Substitutions in a nanobody facing a bacterial NifU C-terminal domain

The target is the C-terminal domain of a NifU-like protein from Bacteria, possibly one domain of a longer chain. Proteins of this family help assemble iron-sulfur clusters. The binder is a nanobody, a single antibody domain that meets its target mainly through three loops, CDR1, CDR2 and CDR3. Structures and outcomes alike were computed, not measured: modelling decided whether each substitution was taken to strengthen, weaken or preserve binding.

Target sequence: MKPVMSEKAQLVAEDVAPEDREIADQIKDLLETRVRPAVAGDGGDIIFRGFRDGVVTLKMQGSCAGCPSSTATLKHGIENLLKHYIPEVQSVTQAA

Starting nanobody, the first template: QVQLQESGGGLVQAGGSLRLSCAASGTIIEGNIGGWYRQAPGKEREFVATITRRGFTRYADSVKGRFTISRDNAKNTVYLQMNSLKPEDTAVYYCAVEIFIGRDINRREYYWGQGTQVTVSS

Co-folded model of the target and the binder:
């Protein structure tokens, strides 16, 4: 049985270091309350995939997923939102 | 729609404490970041504190360690506990809820209460 089952490993965030659990929870709270409602109006959604070394990874779905210019604008908007509230965030990237 | 009602303001001596309350009526609003802002005479309205739905807080540097924002979901109410008050804390304090309008997630629009006066005498 491996350390991966430690108390830190019980965090449910996708790619998140155990010590960053609270930061990831703050990120997810902002995504749920501010971002998901905004993109739902356009038929889109986003999924939190991870936070590592200051980089937030998101998966974009629906109408947001296939348009590079809309995706880039949304990514930068999310980046600005998160950096405003969460100093540990440096950038946002889209999952492949 | 949301209506916000502040209470708890008043006159207090420097070093004292006050607890502000902001009762929201109607449904819990989308966007769901509660906050307190203040405006002193002749100055612009400034940020004091915010609290998210899940209880994460953010404070202006000028109030960190002295003020505490909290939330009671059962009462649909946001609080601001103000300790170690200073004359420069004198202002009208406004409760706000941040709302999202349109696609610009960085545009912050607010529902506001009517304000409650806090006066800190030396």
């Amino acid at each position: 049985m491996k350390p991966v089952m430690s108390e830190k490993a019980q965090l449910v965030a996708e790619d998140v270091a155990p010590e960053d659990r609270e930061i990831a929870d703050q990120i997810k709270d902002l995504l749920e309350t501010r971002v998901r409602p905004a993109v739902a109006g356009d038929g889109g959604d986003i999924i939190f995939r991870g936070f590592r070394d200051g980089v937030v990874t998101l998966k974009m779905q629906g109408s947001c997923a296939g348009c590079p210019s809309s995706t880039a604008t949304l990514k930068h908007g999310i980046e600005n939102l998160l950096k405003h509230y969460i100093p540990e965030v440096q950038s946002v990237t889209q999952a492949a | 729609q949301v209506q916000l009602q502040e209470s708890g303001g008043g006159l207090v001596q420097a070093g004292g404490s006050l607890r502000l309350s902001c009762a929201a009526s109607g449904t819990i609003i989308e966007g769901n970041i509660g906050g307190w802002y203040r405006q002193a005479p002749g100055k612009e309205r400034e940020f004091v504190a915010t609290i998210t739905r899940r209880g994460f807080t953010r404070y202006a540097d000028s109030v960190k360690g002295r003020f505490t924002i909290s939330r009671d979901n059962a009462k649909n109410t946001v609080y601001l506990q103000m300790n170690s008050l200073k004359p420069e804390d004198t202002a009208v304090y406004y409760c706000a809820v941040e709302i999202f309008i349109g696609r610009d997630i960085n545009r912050r629009e607010y529902y506001w209460g009517q304000g409650t006066q806090v006066t800190v005498s030396s």

Residues are numbered sequentially along each chain as shown. The site on the target is formed by helical residues from D25 to D42 and from T73 to Y85, followed by a short loop, I86 to E88. It mixes several kinds of surface. D25, D29, D42 and E88 are acidic, R34 is basic, V35, A38, L74 and L81 are nonpolar, and H84 and Y85 offer rings that can also form hydrogen bonds. Each variant below was compared with the template, meaning the best design so far, and a variant that ranked higher became the next template.

The first variant combined G31Y in CDR1 with E98Y in CDR3. G31 had no steady contact with the target, while E98 formed a salt bridge with the target's R34 and a hydrogen bond to its Y85. The pair was predicted to bind more weakly, and the template was kept. The variant's pose was too uncertain for its contacts to be read. Losing the negative charge opposite R34 is a plausible cause, though G31Y may have contributed.

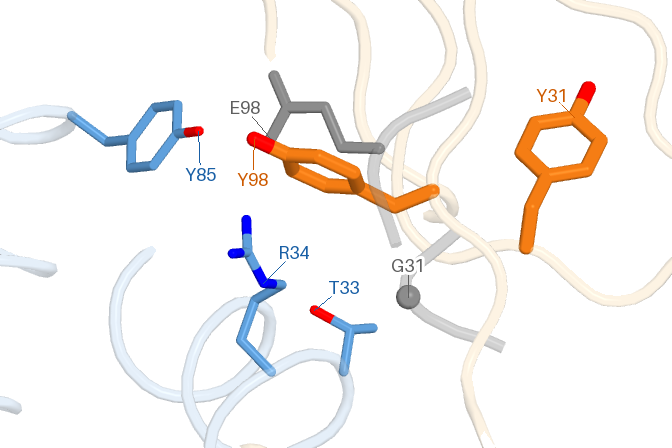
G31Y and E98Y laid onto the earlier design's pose, near target residues T33, R34 and Y85, with old side chains in gray, new ones in orange and the target's residues in blue. Dashes in these pictures mark polar contacts in a single prediction; a bond that most other predictions lack is treated as absent in the text.

The next variant carried a single substitution, T52M, in CDR2. T52 made a hydrogen bond to the target's D29. The change was predicted to be advantageous, and M52 was carried forward. In the model, M52 lay against the target's Y85, and the binder's F100 moved from A38 to L81. The salt bridge between E98 and R34 was no longer seen, so the gain came despite a lost polar contact. A likely reason is that methionine offers a larger nonpolar surface than threonine.

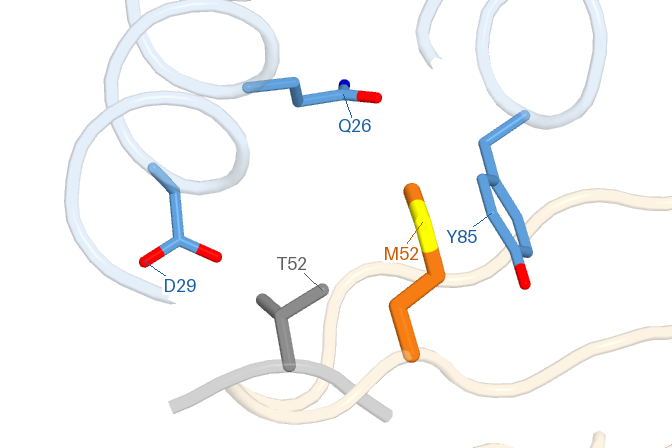
T52M, with target residues Q26, D29 and Y85.

I105P followed, in CDR3. I105 lay against the target's V35, G77 and I78, and its backbone made a hydrogen bond to R34. This variant was predicted to bind far more weakly, so I105 stayed. No reliable placement emerged for the proline. Proline is smaller than isoleucine and stiffens the chain, which may not have suited the loop as it then stood.

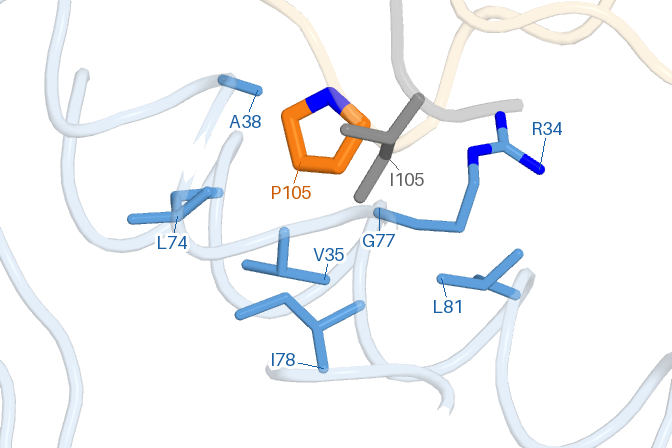
I105P, with target residues R34, V35, A38, L74, G77, I78 and L81.

Two CDR3 substitutions were then made together, N106S + R108S. The side chain of N106 formed hydrogen bonds to the backbone of the target's G77 and L81 and also touched L81. R108 packed against H84 and hydrogen-bonded to it. The predicted effect was strongly negative, and neither serine was kept. The complex could no longer be modelled with confidence. Serine is shorter than either original residue and probably could not replace their reach, but the pair does not show which loss mattered more.

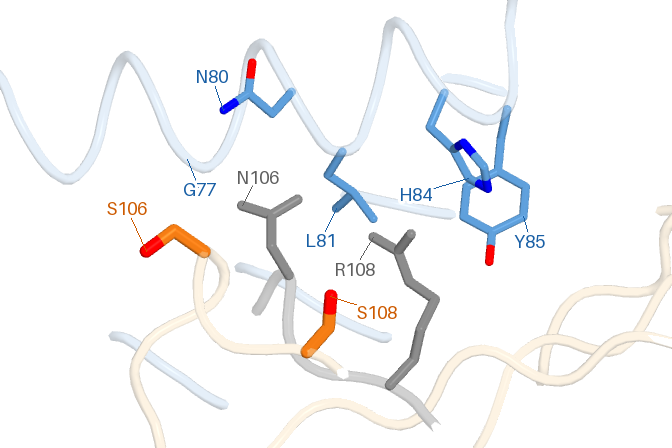
N106S and R108S, with target residues G77, N80, L81, H84 and Y85.

A triple variant, I33L + R53W + R107W, changed all three loops. I33 packed against the target's Y85, R53 against T33, and R107 came only marginally close to R34. The combination ranked lower in the predictions, and the template was unchanged. L33 still met Y85, and W53 touched L30 as well as T33, while W107 had no lasting contact. These contacts do not explain the result: more contact at position 53 did not bring a better prediction, and the three effects cannot be separated.

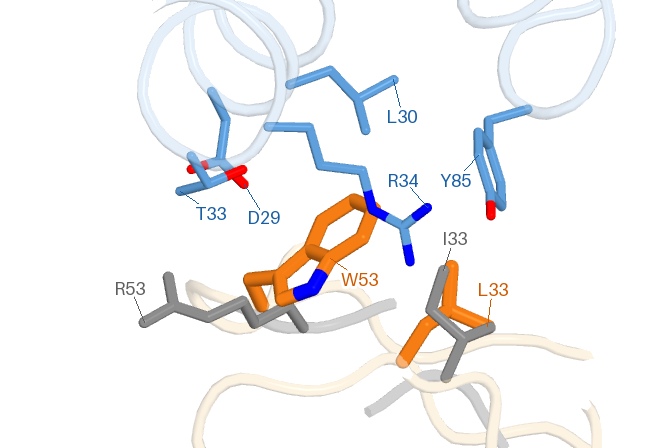
I33L and R53W, with target residues D29, L30, T33, R34 and Y85.

Another triple variant, I101V + G102R + N106H, lay entirely in CDR3. I101 only grazed the target's R34, the backbone of G102 made a hydrogen bond to R34, and N106 held the backbone of G77 and L81. The set was predicted to be severely damaging and was dropped. Its pose could not be trusted. G102R would bring a positive charge towards the positive R34, a possible source of repulsion, but the other two changes may share the blame.

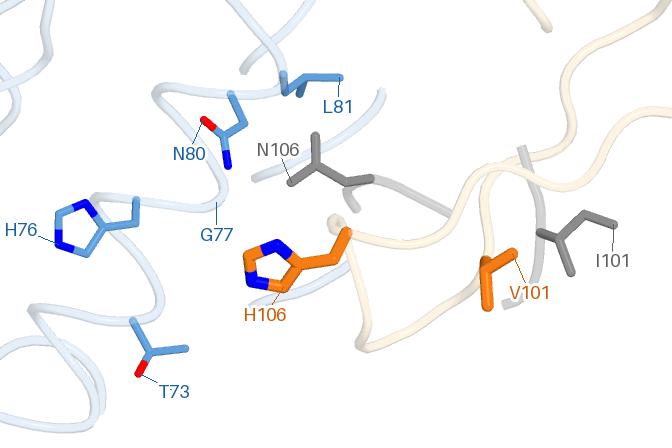
I101V and N106H, with target residues T73, H76, G77, N80 and L81.

F56D + G102D came next, joining CDR2 and CDR3. F56 rested on the target's Q26 and D29, and G102 again contributed its backbone hydrogen bond to R34. The variant was predicted to bind much worse, and both original residues remained. No dependable arrangement was found. At position 56, an aromatic ring gave way to a negative charge near the target's own negative D29, which probably disfavored the contact. How much G102D added is unknown.

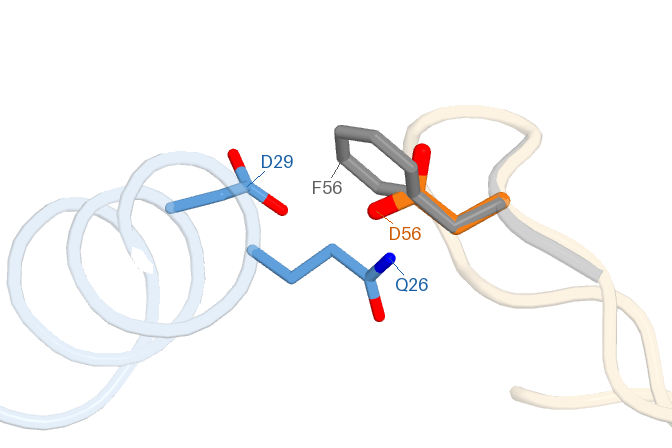
F56D laid onto the earlier design's pose, with target residues Q26 and D29.

In G102Y + N106T, the backbone contact of G102 with the target's R34 and the side-chain hydrogen bonds of N106 to the backbone of G77 and L81 were both at stake. The pair ranked far lower in the predictions and was not adopted. The model gave no settled position for either new residue. A bulky tyrosine in place of glycine may have crowded the loop, though this pair alone cannot separate it from N106T.

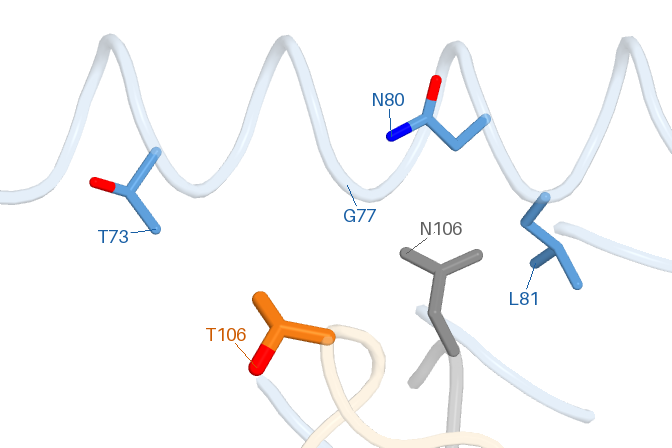
N106T, with target residues T73, G77, N80 and L81.

N106T was then made alone, on the same template. N106 had its hydrogen bonds to the backbone of the target's G77 and L81 and its packing on L81. By itself the substitution was predicted to bind more weakly, a plain loss but not a large one, and N106 was retained. T106 packed on G77 without the hydrogen bonds, and M52 lost its contact with Y85, while R54 and R58 gained contacts with E32 and Q26. The lost hydrogen bonds are the likeliest cause. Because the pair with G102Y fared much worse, the tyrosine appears to have added damage of its own.

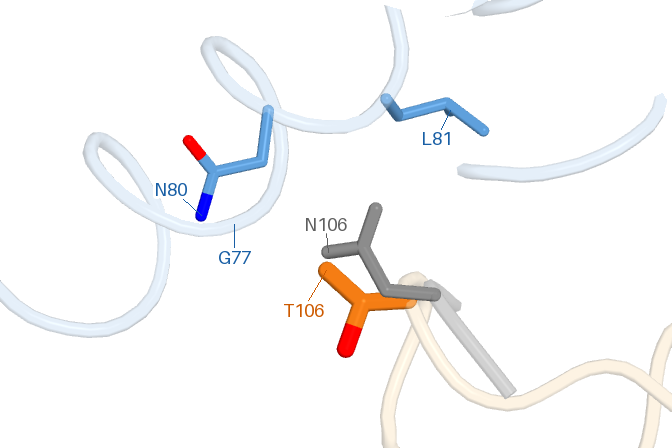
N106T as a single substitution, with target residues G77, N80 and L81.

R108N tested the other residue from the earlier serine pair. R108 packed on the target's H84 and hydrogen-bonded to it. The substitution was predicted to be highly damaging, and R108 stayed. The new complex had no well-defined pose. Asparagine is shorter and uncharged, so it probably could not match arginine's reach beside H84. This agrees with the poor prediction for the pair containing R108S.

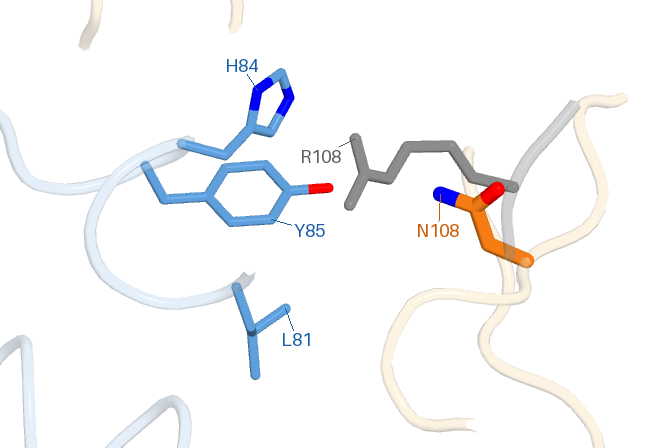
R108N, with target residues L81, H84 and Y85.

Two neighboring CDR2 arginines were then replaced, R53V + R54G. R53 packed on the target's T33, while R54 packed on D29 and formed a salt bridge with it. The pair was predicted to bind more tightly, and V53 and G54 entered the template together. V53 still met T33, and the backbone of G54 made a hydrogen bond to D29. On paper, giving up a salt bridge looks like a loss, so the contacts do not account for the gain. They show only that smaller residues could keep both target positions engaged.

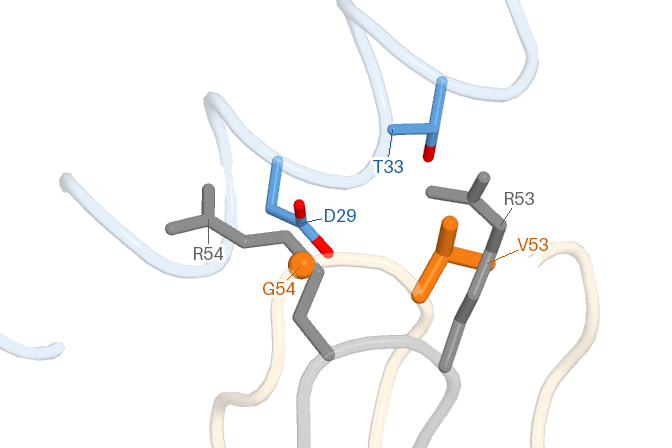
R53V and R54G, with target residues D29 and T33.

G54N + F100V changed one of those new residues along with a CDR3 phenylalanine. G54 held D29 through its backbone, and F100 packed on the target's R34, L81 and Y85. The predicted effect was strongly negative, and the template stood. N54 kept the backbone hydrogen bond and added a side-chain hydrogen bond and packing on D29, yet V100 touched only R34. N106 also lost its packing on L81, and R108 its hydrogen bond to Y85. The smaller, non-aromatic valine may have cost more than asparagine gained, though the pair leaves this open.

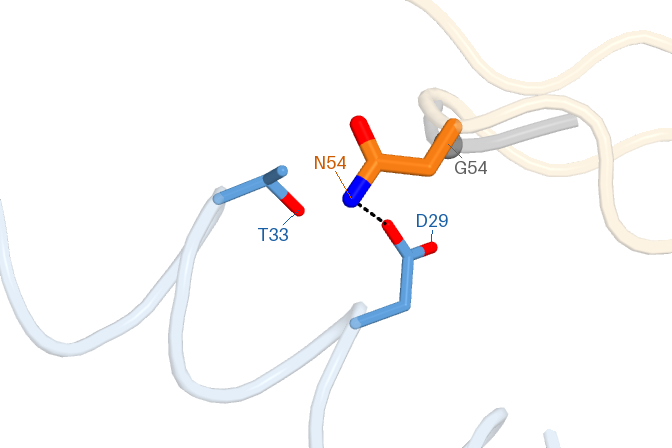
G54N, with target residues D29 and T33.

N106T was tried again, now on the template carrying V53 and G54. N106 still bound the backbone of the target's G77 and L81 and packed on L81. The substitution again ranked lower in the predictions, and N106 was kept. T106 touched G77 only, and R108 lost its hydrogen bond to Y85. As before, the missing hydrogen bonds offer the simplest explanation.

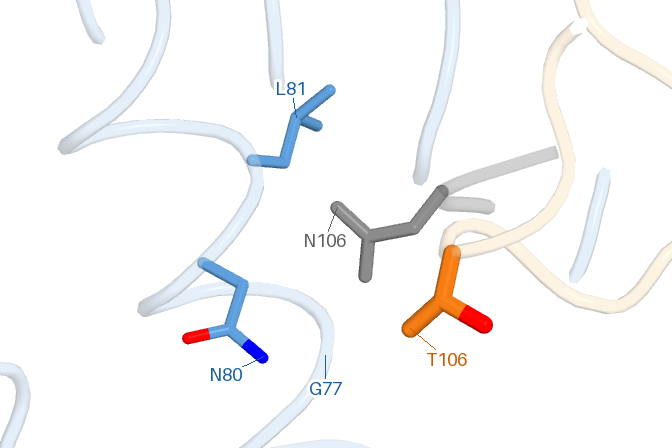
N106T on the template with V53 and G54, with target residues G77, N80 and L81.

I105P also returned on this template. I105 packed against the target's R34, V35, G77, I78 and L81, with its backbone hydrogen-bonded to R34. The outcome was again predicted to be far worse, and isoleucine remained. P105 came only loosely near R34, V35 and L81. With less side chain and no backbone hydrogen bond, it probably left this nonpolar patch poorly filled.

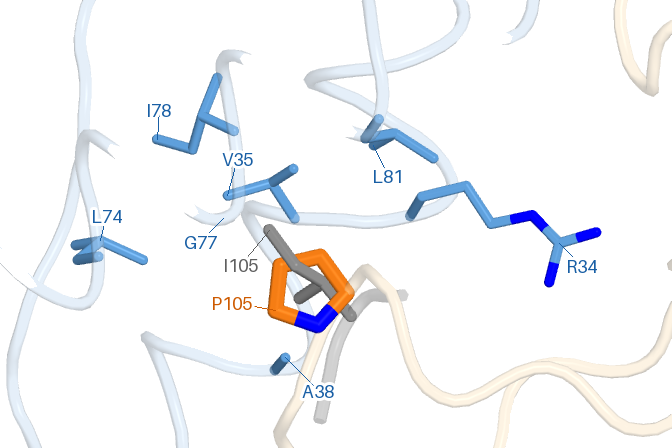
I105P on the template with V53 and G54, with target residues R34, V35, A38, L74, G77, I78 and L81.

The two substitutions were then joined as I105P + N106T. I105 brought its broad packing and backbone hydrogen bond, and N106 its side-chain hydrogen bonds to the backbone of G77 and L81. The pair was predicted to bind worse than the template and was set aside, though the drop was smaller than for I105P alone. P105 now packed on the target's V35 and A38, and T106 on G77, while R108 lost its hydrogen bond to Y85. Threonine beside the proline may have helped it settle, but not enough to offset the lost hydrogen bonds.

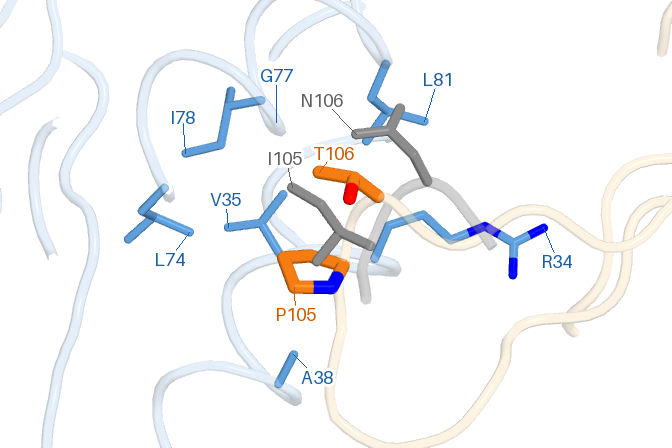
I105P and N106T, with target residues R34, V35, A38, L74, G77, I78 and L81.

R58Y + F100W + I101N changed three binder residues at once. R58 formed a salt bridge with the target's E88 and a hydrogen bond to Q26. F100 packed on R34, L81 and Y85, and the backbone of I101 hydrogen-bonded to R34. The trio was predicted to bind far worse, and none of it was carried forward. The modelled pose was not reliable. R58Y removes the positive charge facing E88, a probable cost, but the contributions of F100W and I101N cannot be told apart from it.

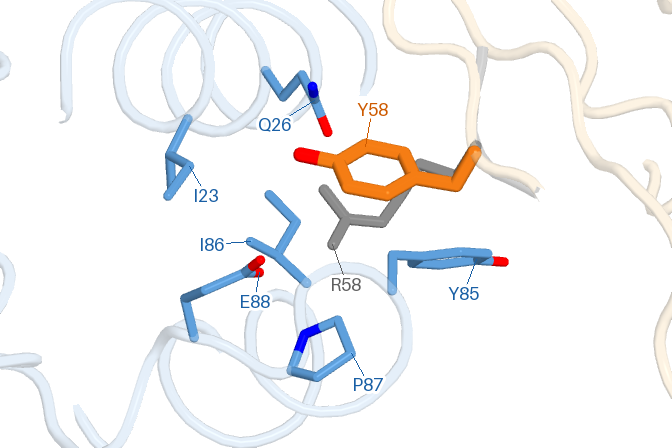
R58Y laid onto the earlier design's pose, with target residues I23, Q26, Y85, I86, P87 and E88.

Next, E98D + I105P + N106T added one substitution to a pair already seen. E98 had a hydrogen bond to the target's Y85 and packed on it, while I105 and N106 held their usual places around R34, G77 and L81. This variant was predicted to be advantageous, and all three changes joined the template. D98 kept its contacts with Y85 and formed a salt bridge with R34, P105 packed on V35, A38 and L74, and T106 on G77. T50 and Y110 also gained contacts with Y85, and Y110 with H84, although R108 lost its hydrogen bond to Y85. Since the pair without E98D had ranked lower on the same template, aspartate made the difference in this setting, perhaps because its shorter acidic side chain suited R34 better there.

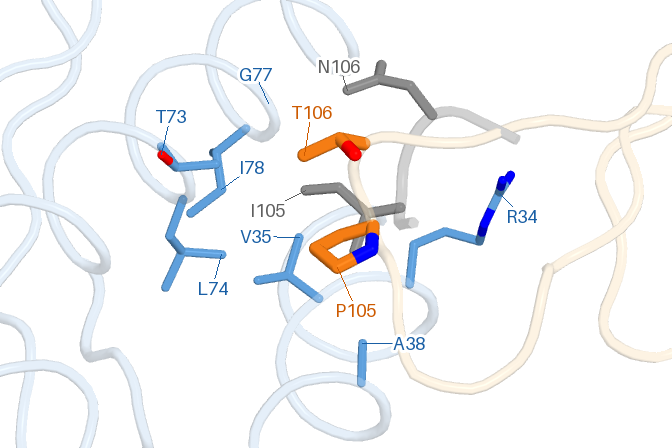
I105P and N106T from the triple variant, with target residues R34, V35, A38, T73, L74, G77 and I78.

M52T + D98E reversed two residues of the new template. M52 packed on the target's Q26, L30 and I86, while D98 held R34 by a salt bridge and Y85 by a hydrogen bond and packing. The double change was predicted to be very damaging, and both template residues stayed. The complex lost its well-defined pose. Threonine has less nonpolar surface than methionine, and glutamate is longer than aspartate; either could have contributed, and the pair does not say which dominated.

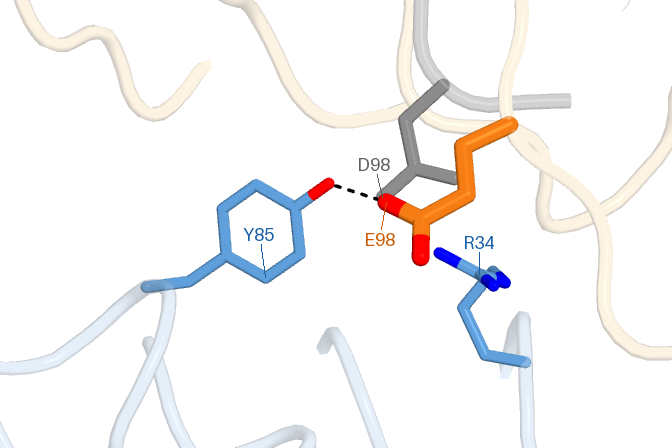
D98E, with target residues R34 and Y85.

E30S changed a CDR1 residue that had no steady contact with the target. It was predicted to be tolerated, ranking about level with the template, so E30 was kept. S30 made no steady contact either, and the only listed difference was the loss of packing between Y110 and the target's H84. A position this far from the target would be expected to matter little.

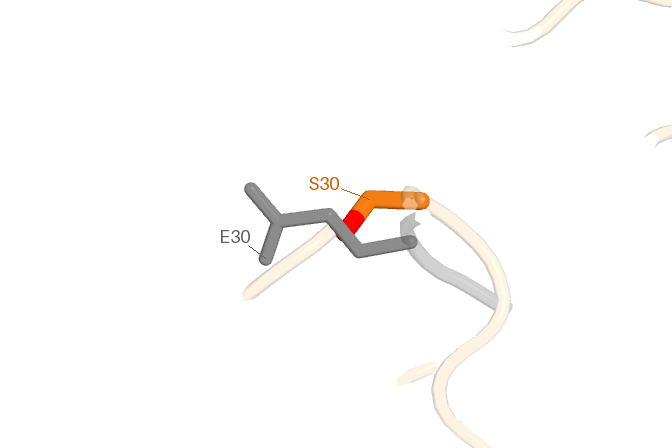
E30S, at a position with no target residue close enough to be drawn.

The best design overall was therefore the template carrying T52M, R53V, R54G, E98D, I105P and N106T. It ranked far higher than the starting nanobody in the predictions, with moderate confidence in its modelled interface. Whether it truly binds is unknown.

Final nanobody: QVQLQESGGGLVQAGGSLRLSCAASGTIIEGNIGGWYRQAPGKEREFVATIMVGGFTRYADSVKGRFTISRDNAKNTVYLQMNSLKPEDTAVYYCAVDIFIGRDPTRREYYWGQGTQVTVSS

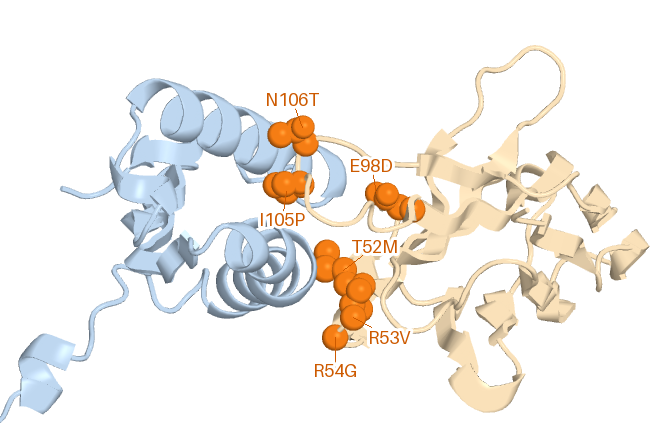
The whole final complex, with the target in pale blue, the binder in pale orange and the side chains that differ from the start as orange spheres.

What the predictions favor is a binder that matches this mixed surface patch by patch. At position 52, a nonpolar side chain such as methionine suits the area around the target's L30, Y85 and I86. Positions 53 and 54 favor small residues near T33 and D29, although V53 and G54 were only tested together. F56 and F100 supply aromatic packing, and every variant that replaced either one ranked much lower, always alongside other changes. R58 and R103 place positive charge opposite E88 and D42; R58 was changed only within a losing trio, and R103 was never varied.

Position 98 favors an acid facing R34 and Y85, with aspartate preferred once P105 and T106 are present. Those two residues depend on their setting: each was predicted to be harmful alone, and even as a pair they fell short without D98. R108 should stay, since losing its long, charged side chain beside H84 was predicted to be costly. G102 is best left as glycine, as tyrosine appeared to add harm and the charged replacements appeared only in failing combinations. The predictions therefore advise against a negative charge at position 56 near D29, short replacements for R108, and proline at 105 without its partners. Position 30, which makes no steady contact, looks free to vary.